The target was a BRCT domain-containing protein from Neobacillus, possibly just one domain of it, and the binder was a 120-residue nanobody.

Target sequence: MFDDNHTFFDKIIVFIGELQQLEIKTAMQKVVDLGGVIKSGVSSKTHYLVIGIQDKSLVCEDGLSTEGEKAYDLINKEINIKVINESQFMSLIGYL

Starting design: DVQLVESGGGLVQPGGSLRLSCAASGDLSGIVNMGWYRQAPGKQRELVATIDRNGDTHYADSVKGRFTISRDNAKNTVYLQMNSLRPEDTAVYYCNAQKLSRSLRLYDYWGQGTLVTVSS

Structure prediction before any mutation:
Amino acid sequence: MFDDNHTFFDKIIVFIGELQQLEIKTAMQKVVDLGGVIKSGVSSKTHYLVIGIQDKSLVCEDGLSTEGEKAYDLINKEINIKVINESQFMSLIGYL
Amino acid sequence: DVQLVESGGGLVQPGGSLRLSCAASGDLSGIVNMGWYRQAPGKQRELVATIDRNGDTHYADSVKGRFTISRDNAKNTVYLQMNSLRPEDTAVYYCNAQKLSRSLRLYDYWGQGTLVTVSS
């Protein structure tokens, strides 16, 4: 009998940017295989935010986009949202 | 803009214990994680343990049950209690802090490292 309560089980995960060690589609499939839910944007319901290499086209030199500013503010207010990089993500899914 | 200073490394016999400290100073706003990584000669730097804003911890499988990460928020200091040390724990241990920028980039800050040698 295996424990289906992996860290990502019934958790909402959001990816921002590209991963270097793993294709983003493969990472998303692994999350789904572990019982997690993929969403496209950060919300107050987000449990994990995985930040890879950010595409510079998402953020202007002269300021943050409205979506970026809202996401940043939300993340700072919601300390329960766990912000991790690719290495931490890989460790959680058992590849490290 | 974040400075990390590790201490507590040294030479210890197998089965022994050490406690590493990492004092953080500078602009600590936006830090979302702190942790410890290690690098043995000829190997890549690897994750050892992390602690997040809520105090939730994560450990590499190789150290679970032997190492404990903790934090004293009043002192801006993170600790790694290392028990039941083995020769394979020999490495330079690095403190890490991760800051989230307003552009949603995650920046890593590193200390200079502290050497831990586990040998007879």
């Amino acid at each position: 009998m295996f424990d289906d309560n992996h860290t990502f089980f019934d958790k909402i995960i959001v990816f921002i940017g590209e991963l270097q060690q793993l294709e983003i589609k493969t990472a998303m499939q692994k999350v789904v295989d572990l019982g997690g839910v993929i969403k496209s944007g950060v919300s107050s319901k987000t449990h994990y935010l995985v930040i890879g290499i950010q595409d510079k086209s998402l953020v202007c030199e002269d300021g943050l986009s409205t979506e970026g500013e809202k996401a940043y503010d939300l993340i700072n207010k919601e300390i329960n949202i766990k912000v991790i990089n690719e290495s931490q993500f890989m460790s959680l899914i058992g590849y490290l | 803009d974040v400075q990390l200073v590790e201490s507590g490394g040294g030479l210890v016999q197998p089965g022994g214990s050490l406690r590493l400290s990492c004092a953080a100073s500078g602009d600590l706003s936006g830090i979302v994680n702190m942790g410890w990584y290690r690098q043995a000669p000829g190997k890549q730097r690897e994750l050892v343990a992390t602690i997040d804003r809520n105090g939730d911890t994560h450990y590499a499988d190789s150290v679970k049950g032997r190492f404990t990460i903790s934090r004293d928020n009043a002192k801006n200091t993170v600790y790694l209690q290392m028990n039941s040390l083995r020769p394979e724990d020999t490495a330079v241990y690095y403190c890490n802090a991760q800051k989230l920028s307003r552009s949603l980039r995650l920046y890593d800050y590193w200390g200079q490292g502290t050497l831990v040698t586990v040998s007879s």

All structures and outcomes here were computed, with each edit judged from a predicted complex rather than an experiment. Numbering runs sequentially along each chain, not by an antibody scheme.

The starting design met the target with all three loops. CDR1 sat at target Val83, while CDR2 reached from target Ile75 to Leu92 and formed two salt bridges with target Lys82. CDR3 lay against target Ile51, Tyr72 and Ile75.

## Step 1: position 101

Changing Ser101 to Asp left the ranking about the same. Both side chains only grazed target Tyr72, so the new charge had little to act on. The starting design was kept.

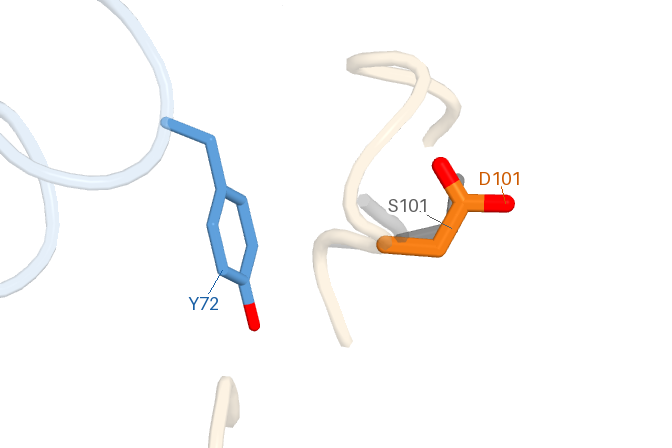
Ser101 to Asp near target Tyr72, with the old side chain gray, the new one orange and target residues blue. Here and below, any dashes link polar atoms that lie close in one sampled model; some don't hold up in repeat predictions, and the text doesn't count them.

## Step 2: three CDR3 positions

Gln98 to Arg, Ser101 to Tyr and Leu106 to Tyr together scored far below the start. Gln98 had hydrogen-bonded to target Gln88, and Leu106 had rested on target Ile51, Val83 and Asn85. The variant could not be placed reliably. Three larger side chains may have crowded the interface, but none could be blamed alone.

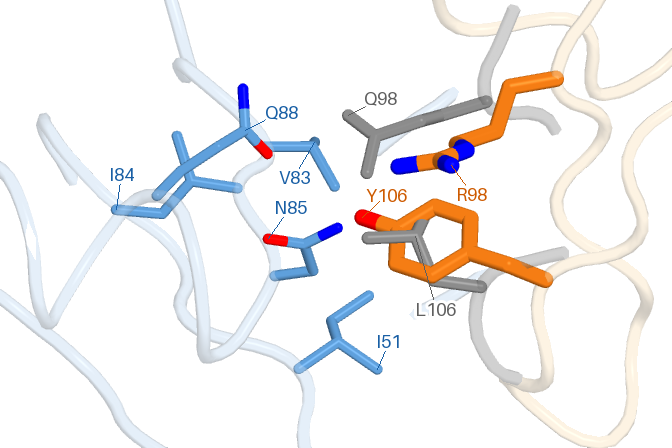
Leu106 to Tyr and Gln98 to Arg beside target Ile51, Val83, Asn85 and Gln88.

## Step 3: position 58

His58 to Tyr ranked level with the start and was not kept. Either ring hydrogen-bonded to target Ser91 and leaned on target Leu92, apparently doing the same job.

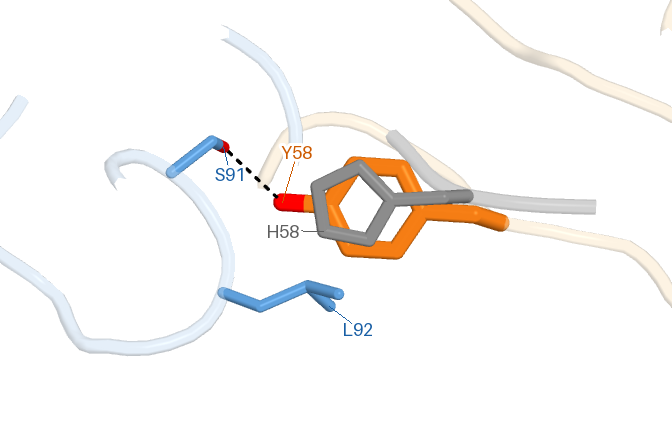
His58 to Tyr beside target Ser91 and Leu92.

## Step 4: position 53

Arg53 to Ile came out behind in the prediction. Arginine had hydrogen-bonded to the backbone of target Ile75 and Ile81 and lain against target Ile79. Isoleucine, shorter and without side-chain donors, held no lasting contact, which probably explains the drop. Binder Asn33 also lost its bond to the backbone of target Val83.

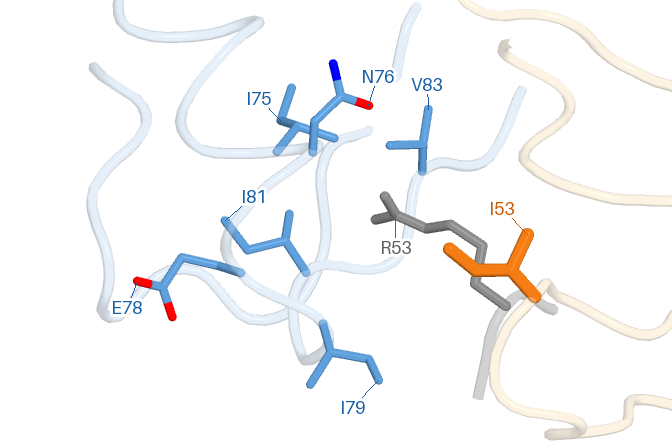
Arg53 to Ile near target Ile75, Ile79 and Ile81.

## Step 5: position 100

With Leu100 changed to Lys, the design ranked far worse. Leucine had nestled against target Tyr72 and Ile75, whereas the lysine variant found no dependable binding position. Burying a charge on that hydrophobic patch was likely too costly.

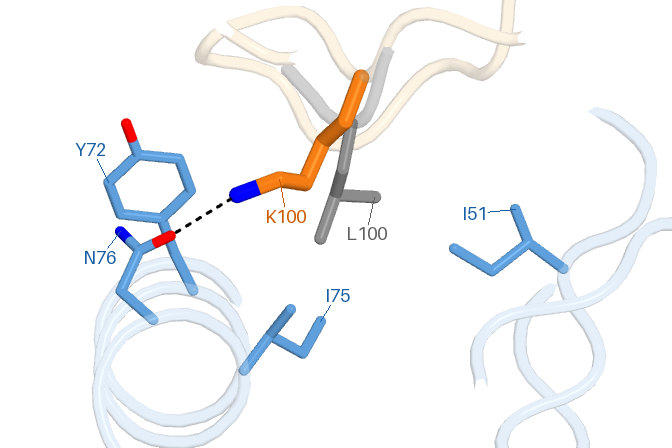
Leu100 to Lys near target Ile51, Tyr72 and Ile75.

## Step 6: position 101 again

Ser101 to Gly made no real difference to the ranking. Glycine skimmed target Tyr72 as serine had, suggesting that this side chain contributed little. The start remained the best design so far.

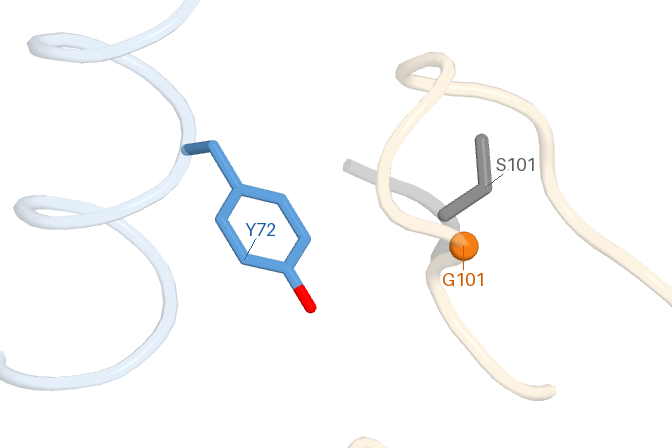
Ser101 to Gly near target Tyr72.

## Step 7: positions 50, 58 and 108

Thr50 to Tyr, His58 to Tyr and Asp108 to Pro scored above the start, and all three were carried forward. Threonine had hardly reached target Gln88, but Tyr50 covered both it and target Ile84. Tyr58 lay against target Ser91 and Leu92 and bonded to the former's backbone. Pro108 gave up a faint touch on target Asn85, while binder Asn33 gained a hydrogen bond to target Gln88. Since Tyr58 alone had been neutral, the gain presumably needed at least one other edit.

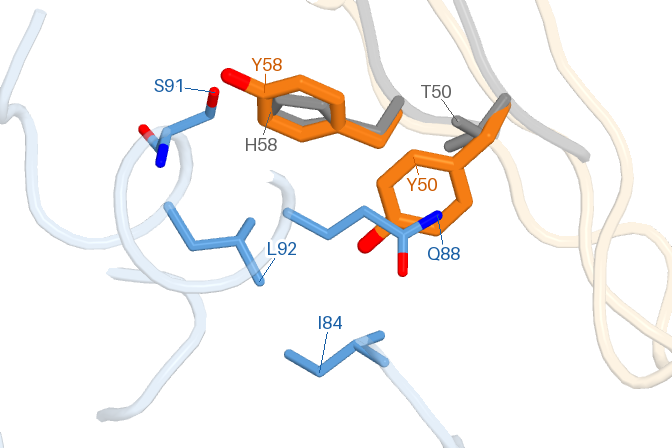
His58 to Tyr and Thr50 to Tyr beside target Ile84, Gln88, Ser91 and Leu92.

## Step 8: position 54

Asn54 to Leu scored on a par with the best design so far and was set aside. Leucine kept the contact with target Ile79 and Asn80 but lost the hydrogen bond to the latter, so that bond seemed dispensable.

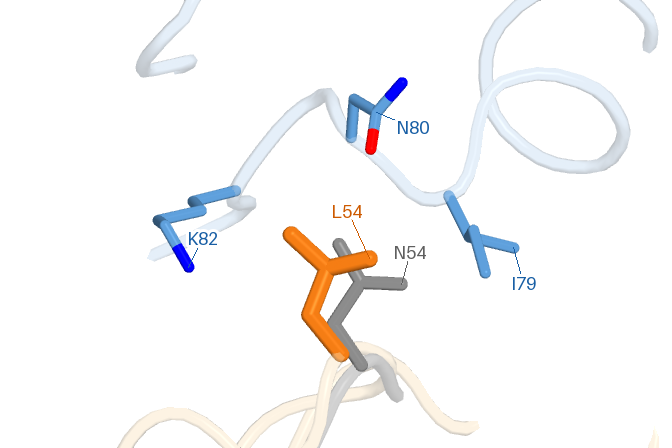
Asn54 to Leu beside target Ile79 and Asn80.

## Step 9: two CDR1 positions

Val32 to Phe with Asn33 to Asp ranked worse. Phenylalanine extended valine's contact with target Val83 to target Ile75. Aspartate still bonded to target Gln88 but, lacking asparagine's amide donor, no longer to the backbone of target Val83. Binder Arg102 also lost a salt bridge with target Glu69. Either edit could have been responsible.

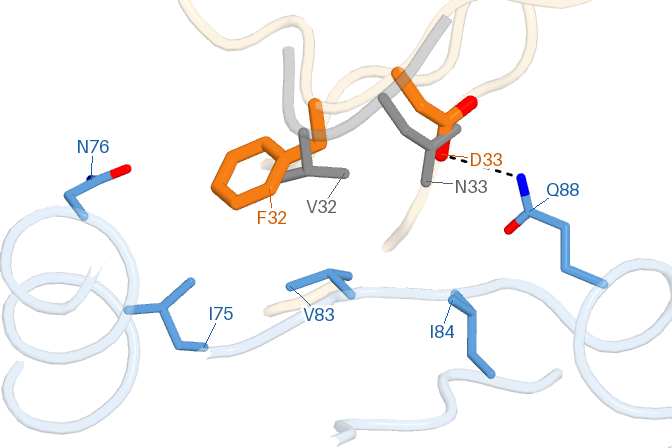
Asn33 to Asp and Val32 to Phe near target Ile75, Val83 and Gln88.

## Step 10: position 52

Asp52 to Phe came out ahead in the prediction and became the best design so far. A salt bridge with target Lys82 gave way to a ring lying against that lysine and target Ile84. Lysine's long hydrocarbon stem makes a good nonpolar partner, and binder Asp56 still paired with its charge. Burying this surface was probably worth more than a second salt bridge.

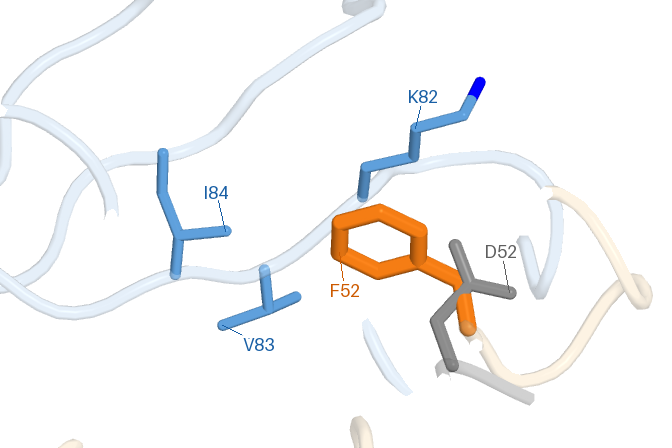
Asp52 to Phe beside target Lys82, Val83 and Ile84.

## Step 11: positions 50 and 98

Reverting Tyr50 to Thr while changing Gln98 to Leu ranked better, and both edits were kept. Position 50 withdrew to the edge of target Gln88. Position 98 traded a hydrogen bond with target Asn85 for close contact with it and target Ile84. Binder Leu47, in the framework, now met target Ser91, and Tyr58 lost its bonds to that serine. More hydrophobic cover for target Ile84 may have helped, though the edits were not separated.

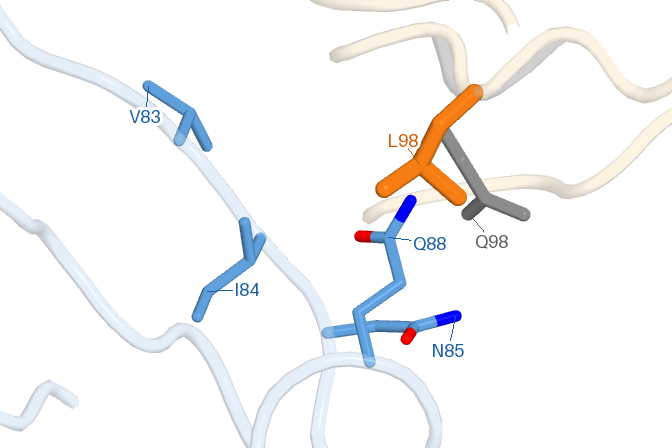
Gln98 to Leu beside target Ile84, Asn85 and Gln88.

## Step 12: position 100 again

Leu100 to Phe scored about even with the best design so far and was not adopted. The ring kept target Tyr72 and Ile75 and also reached target Ile51. Given the lysine result, hydrophobic character seemed to matter more here than size.

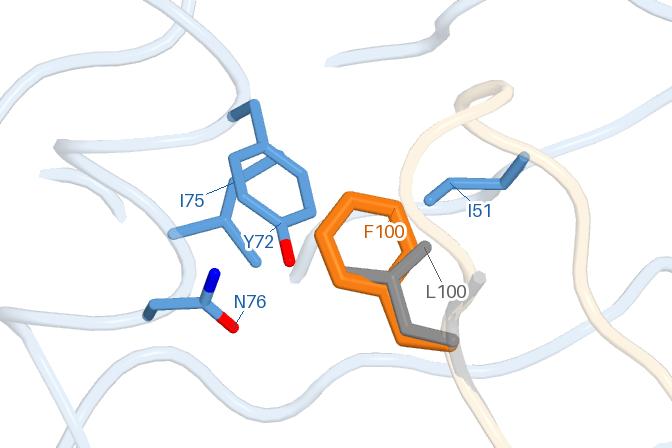
Leu100 to Phe beside target Ile51, Tyr72 and Ile75.

## Step 13: positions 52, 58 and 102

The combination of Phe52 to Arg, Tyr58 to Phe and Arg102 to Phe fell far behind in the prediction. No trustworthy complex emerged. The edits removed the ring on target Lys82 and Ile84, altered the one on target Thr7 and Leu92, and took away the charge paired with target Glu69. Repulsion between binder Arg52 and target Lys82 was one plausible cause, untested on its own.

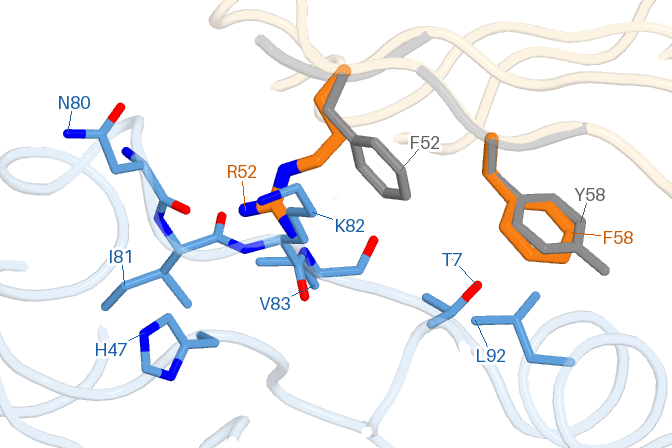
Phe52 to Arg and Tyr58 to Phe, laid onto the earlier design's pose, near target Thr7, Lys82 and Leu92.

## Step 14: positions 98, 101 and 104

Leu98 to Ile, Ser101 to Gly and Leu104 to Pro ranked neither better nor worse, and none was kept. Ile98 lost target Ile84 and only brushed target Asn85 and Gln88, while Gly101 stayed peripheral. Leu104 had met target Leu58, Leu64, Gly68 and Tyr72; proline kept the glycine and turned to target Ile16, Ile51, Ala71 and Ile75. Gains and losses may have cancelled.

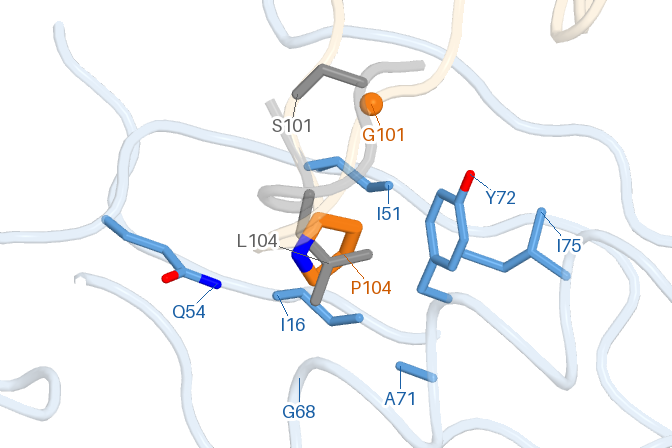
Leu104 to Pro and Ser101 to Gly near target Ile16, Ile51, Gly68, Tyr72 and Ile75.

## Step 15: positions 53 and 58

Arg53 to Ile with Tyr58 to Asp scored below the best design so far. Isoleucine touched target Ile79 but lost arginine's bonds to the backbone of target Ile75, Glu78 and Ile81. Asp58 left target Thr7 and Leu92 for a hydrogen bond with target Tyr48 and a salt bridge with target Lys82. The result echoed step 4, although the aspartate's share was unknown.

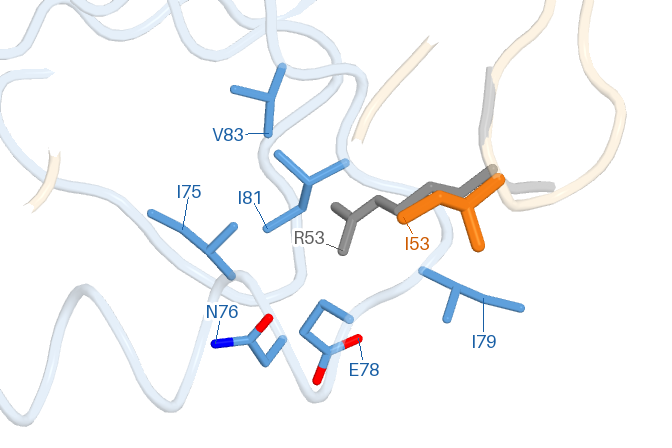
Arg53 to Ile near target Ile75, Glu78, Ile79 and Ile81.

## Step 16: positions 32 and 106

The ranking held steady with Val32 to Ile and Leu106 to Gln, so the best design so far stood. Ile32 stayed on target Val83. Gln106 replaced leucine's largely nonpolar contacts with hydrogen bonds to the backbone of target Ile51 and Gly52. These may have offset losses nearby, including binder Leu100 slipping from target Tyr72 and Ile75 toward target Ile51.

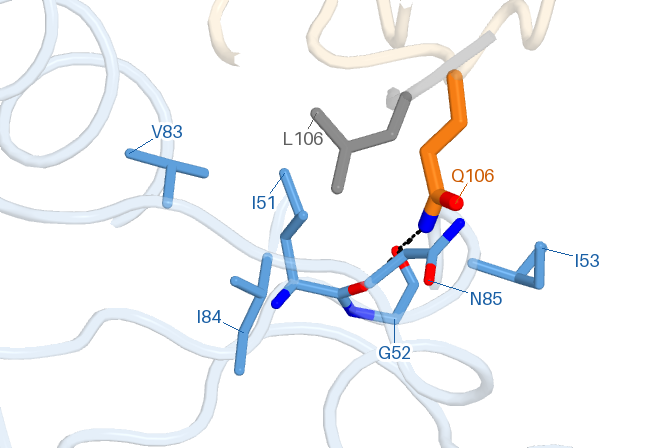
Leu106 to Gln near target Ile51, Gly52, Val83 and Asn85.

## Step 17: positions 32, 33 and 98

Val32 to Leu, Asn33 to His and Leu98 to Asn ranked worse. Leu32 added contact with target Ile75. His33 kept the backbone bond to target Val83 but lost target Gln88, and Asn98 left target Ile84, only just reaching target Asn85. Either loss might have contributed.

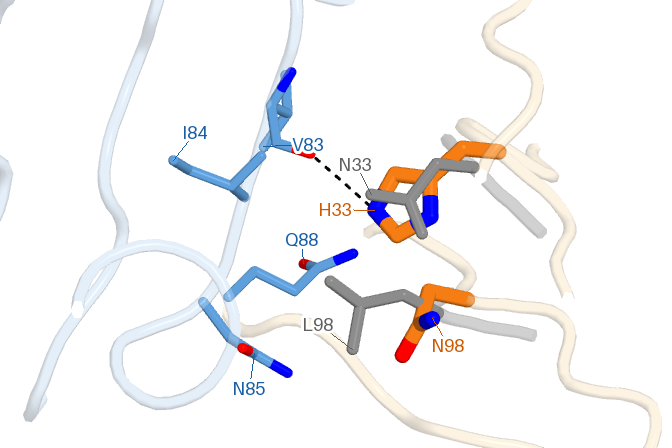
Asn33 to His and Leu98 to Asn near target Val83, Ile84, Asn85 and Gln88.

## The final design

The overall best came from step 11 and ranked far better than the start, with a confidently predicted interface. It carried Asp52 to Phe, His58 to Tyr, Gln98 to Leu and Asp108 to Pro.

Final design: DVQLVESGGGLVQPGGSLRLSCAASGDLSGIVNMGWYRQAPGKQRELVATIFRNGDTYYADSVKGRFTISRDNAKNTVYLQMNSLRPEDTAVYYCNALKLSRSLRLYPYWGQGTLVTVSS

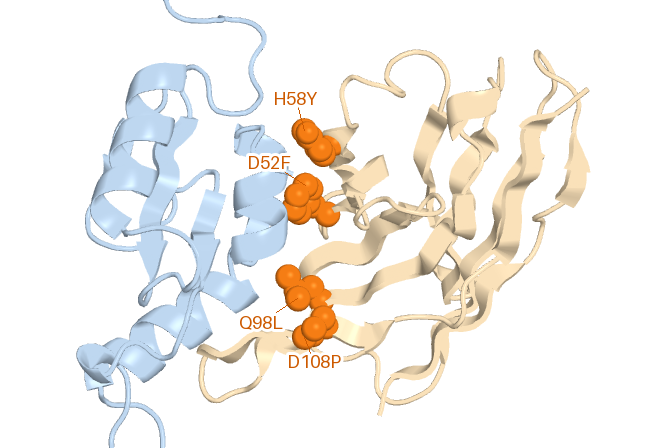
The whole final complex, with the target pale blue, the binder pale orange and side chains that differ from the start as orange spheres.

The predictions favored hydrophobic side chains at the heart of this interface: Phe52 against target Lys82 and Ile84, and Leu or Phe at binder position 100 against target Tyr72 and Ile75. Leu98 beside target Ile84 fitted that pattern, though it was never tested alone. They also favored Arg53, whose long side chain donated hydrogen bonds to the target backbone. The best design retained Asn33 bonded to target Val83 and Gln88, a ring at position 58 on target Leu92, and Asp56 and Arg102 paired with target Lys82 and Glu69.

Binder position 54 tolerated Leu, and position 101 tolerated Asp or Gly. The clearest things to avoid, by these predictions, were Lys at 100 and Ile at 53. Combinations that replaced Asn33 or put Arg at 52 or 98 also fared badly, without revealing which edit was at fault.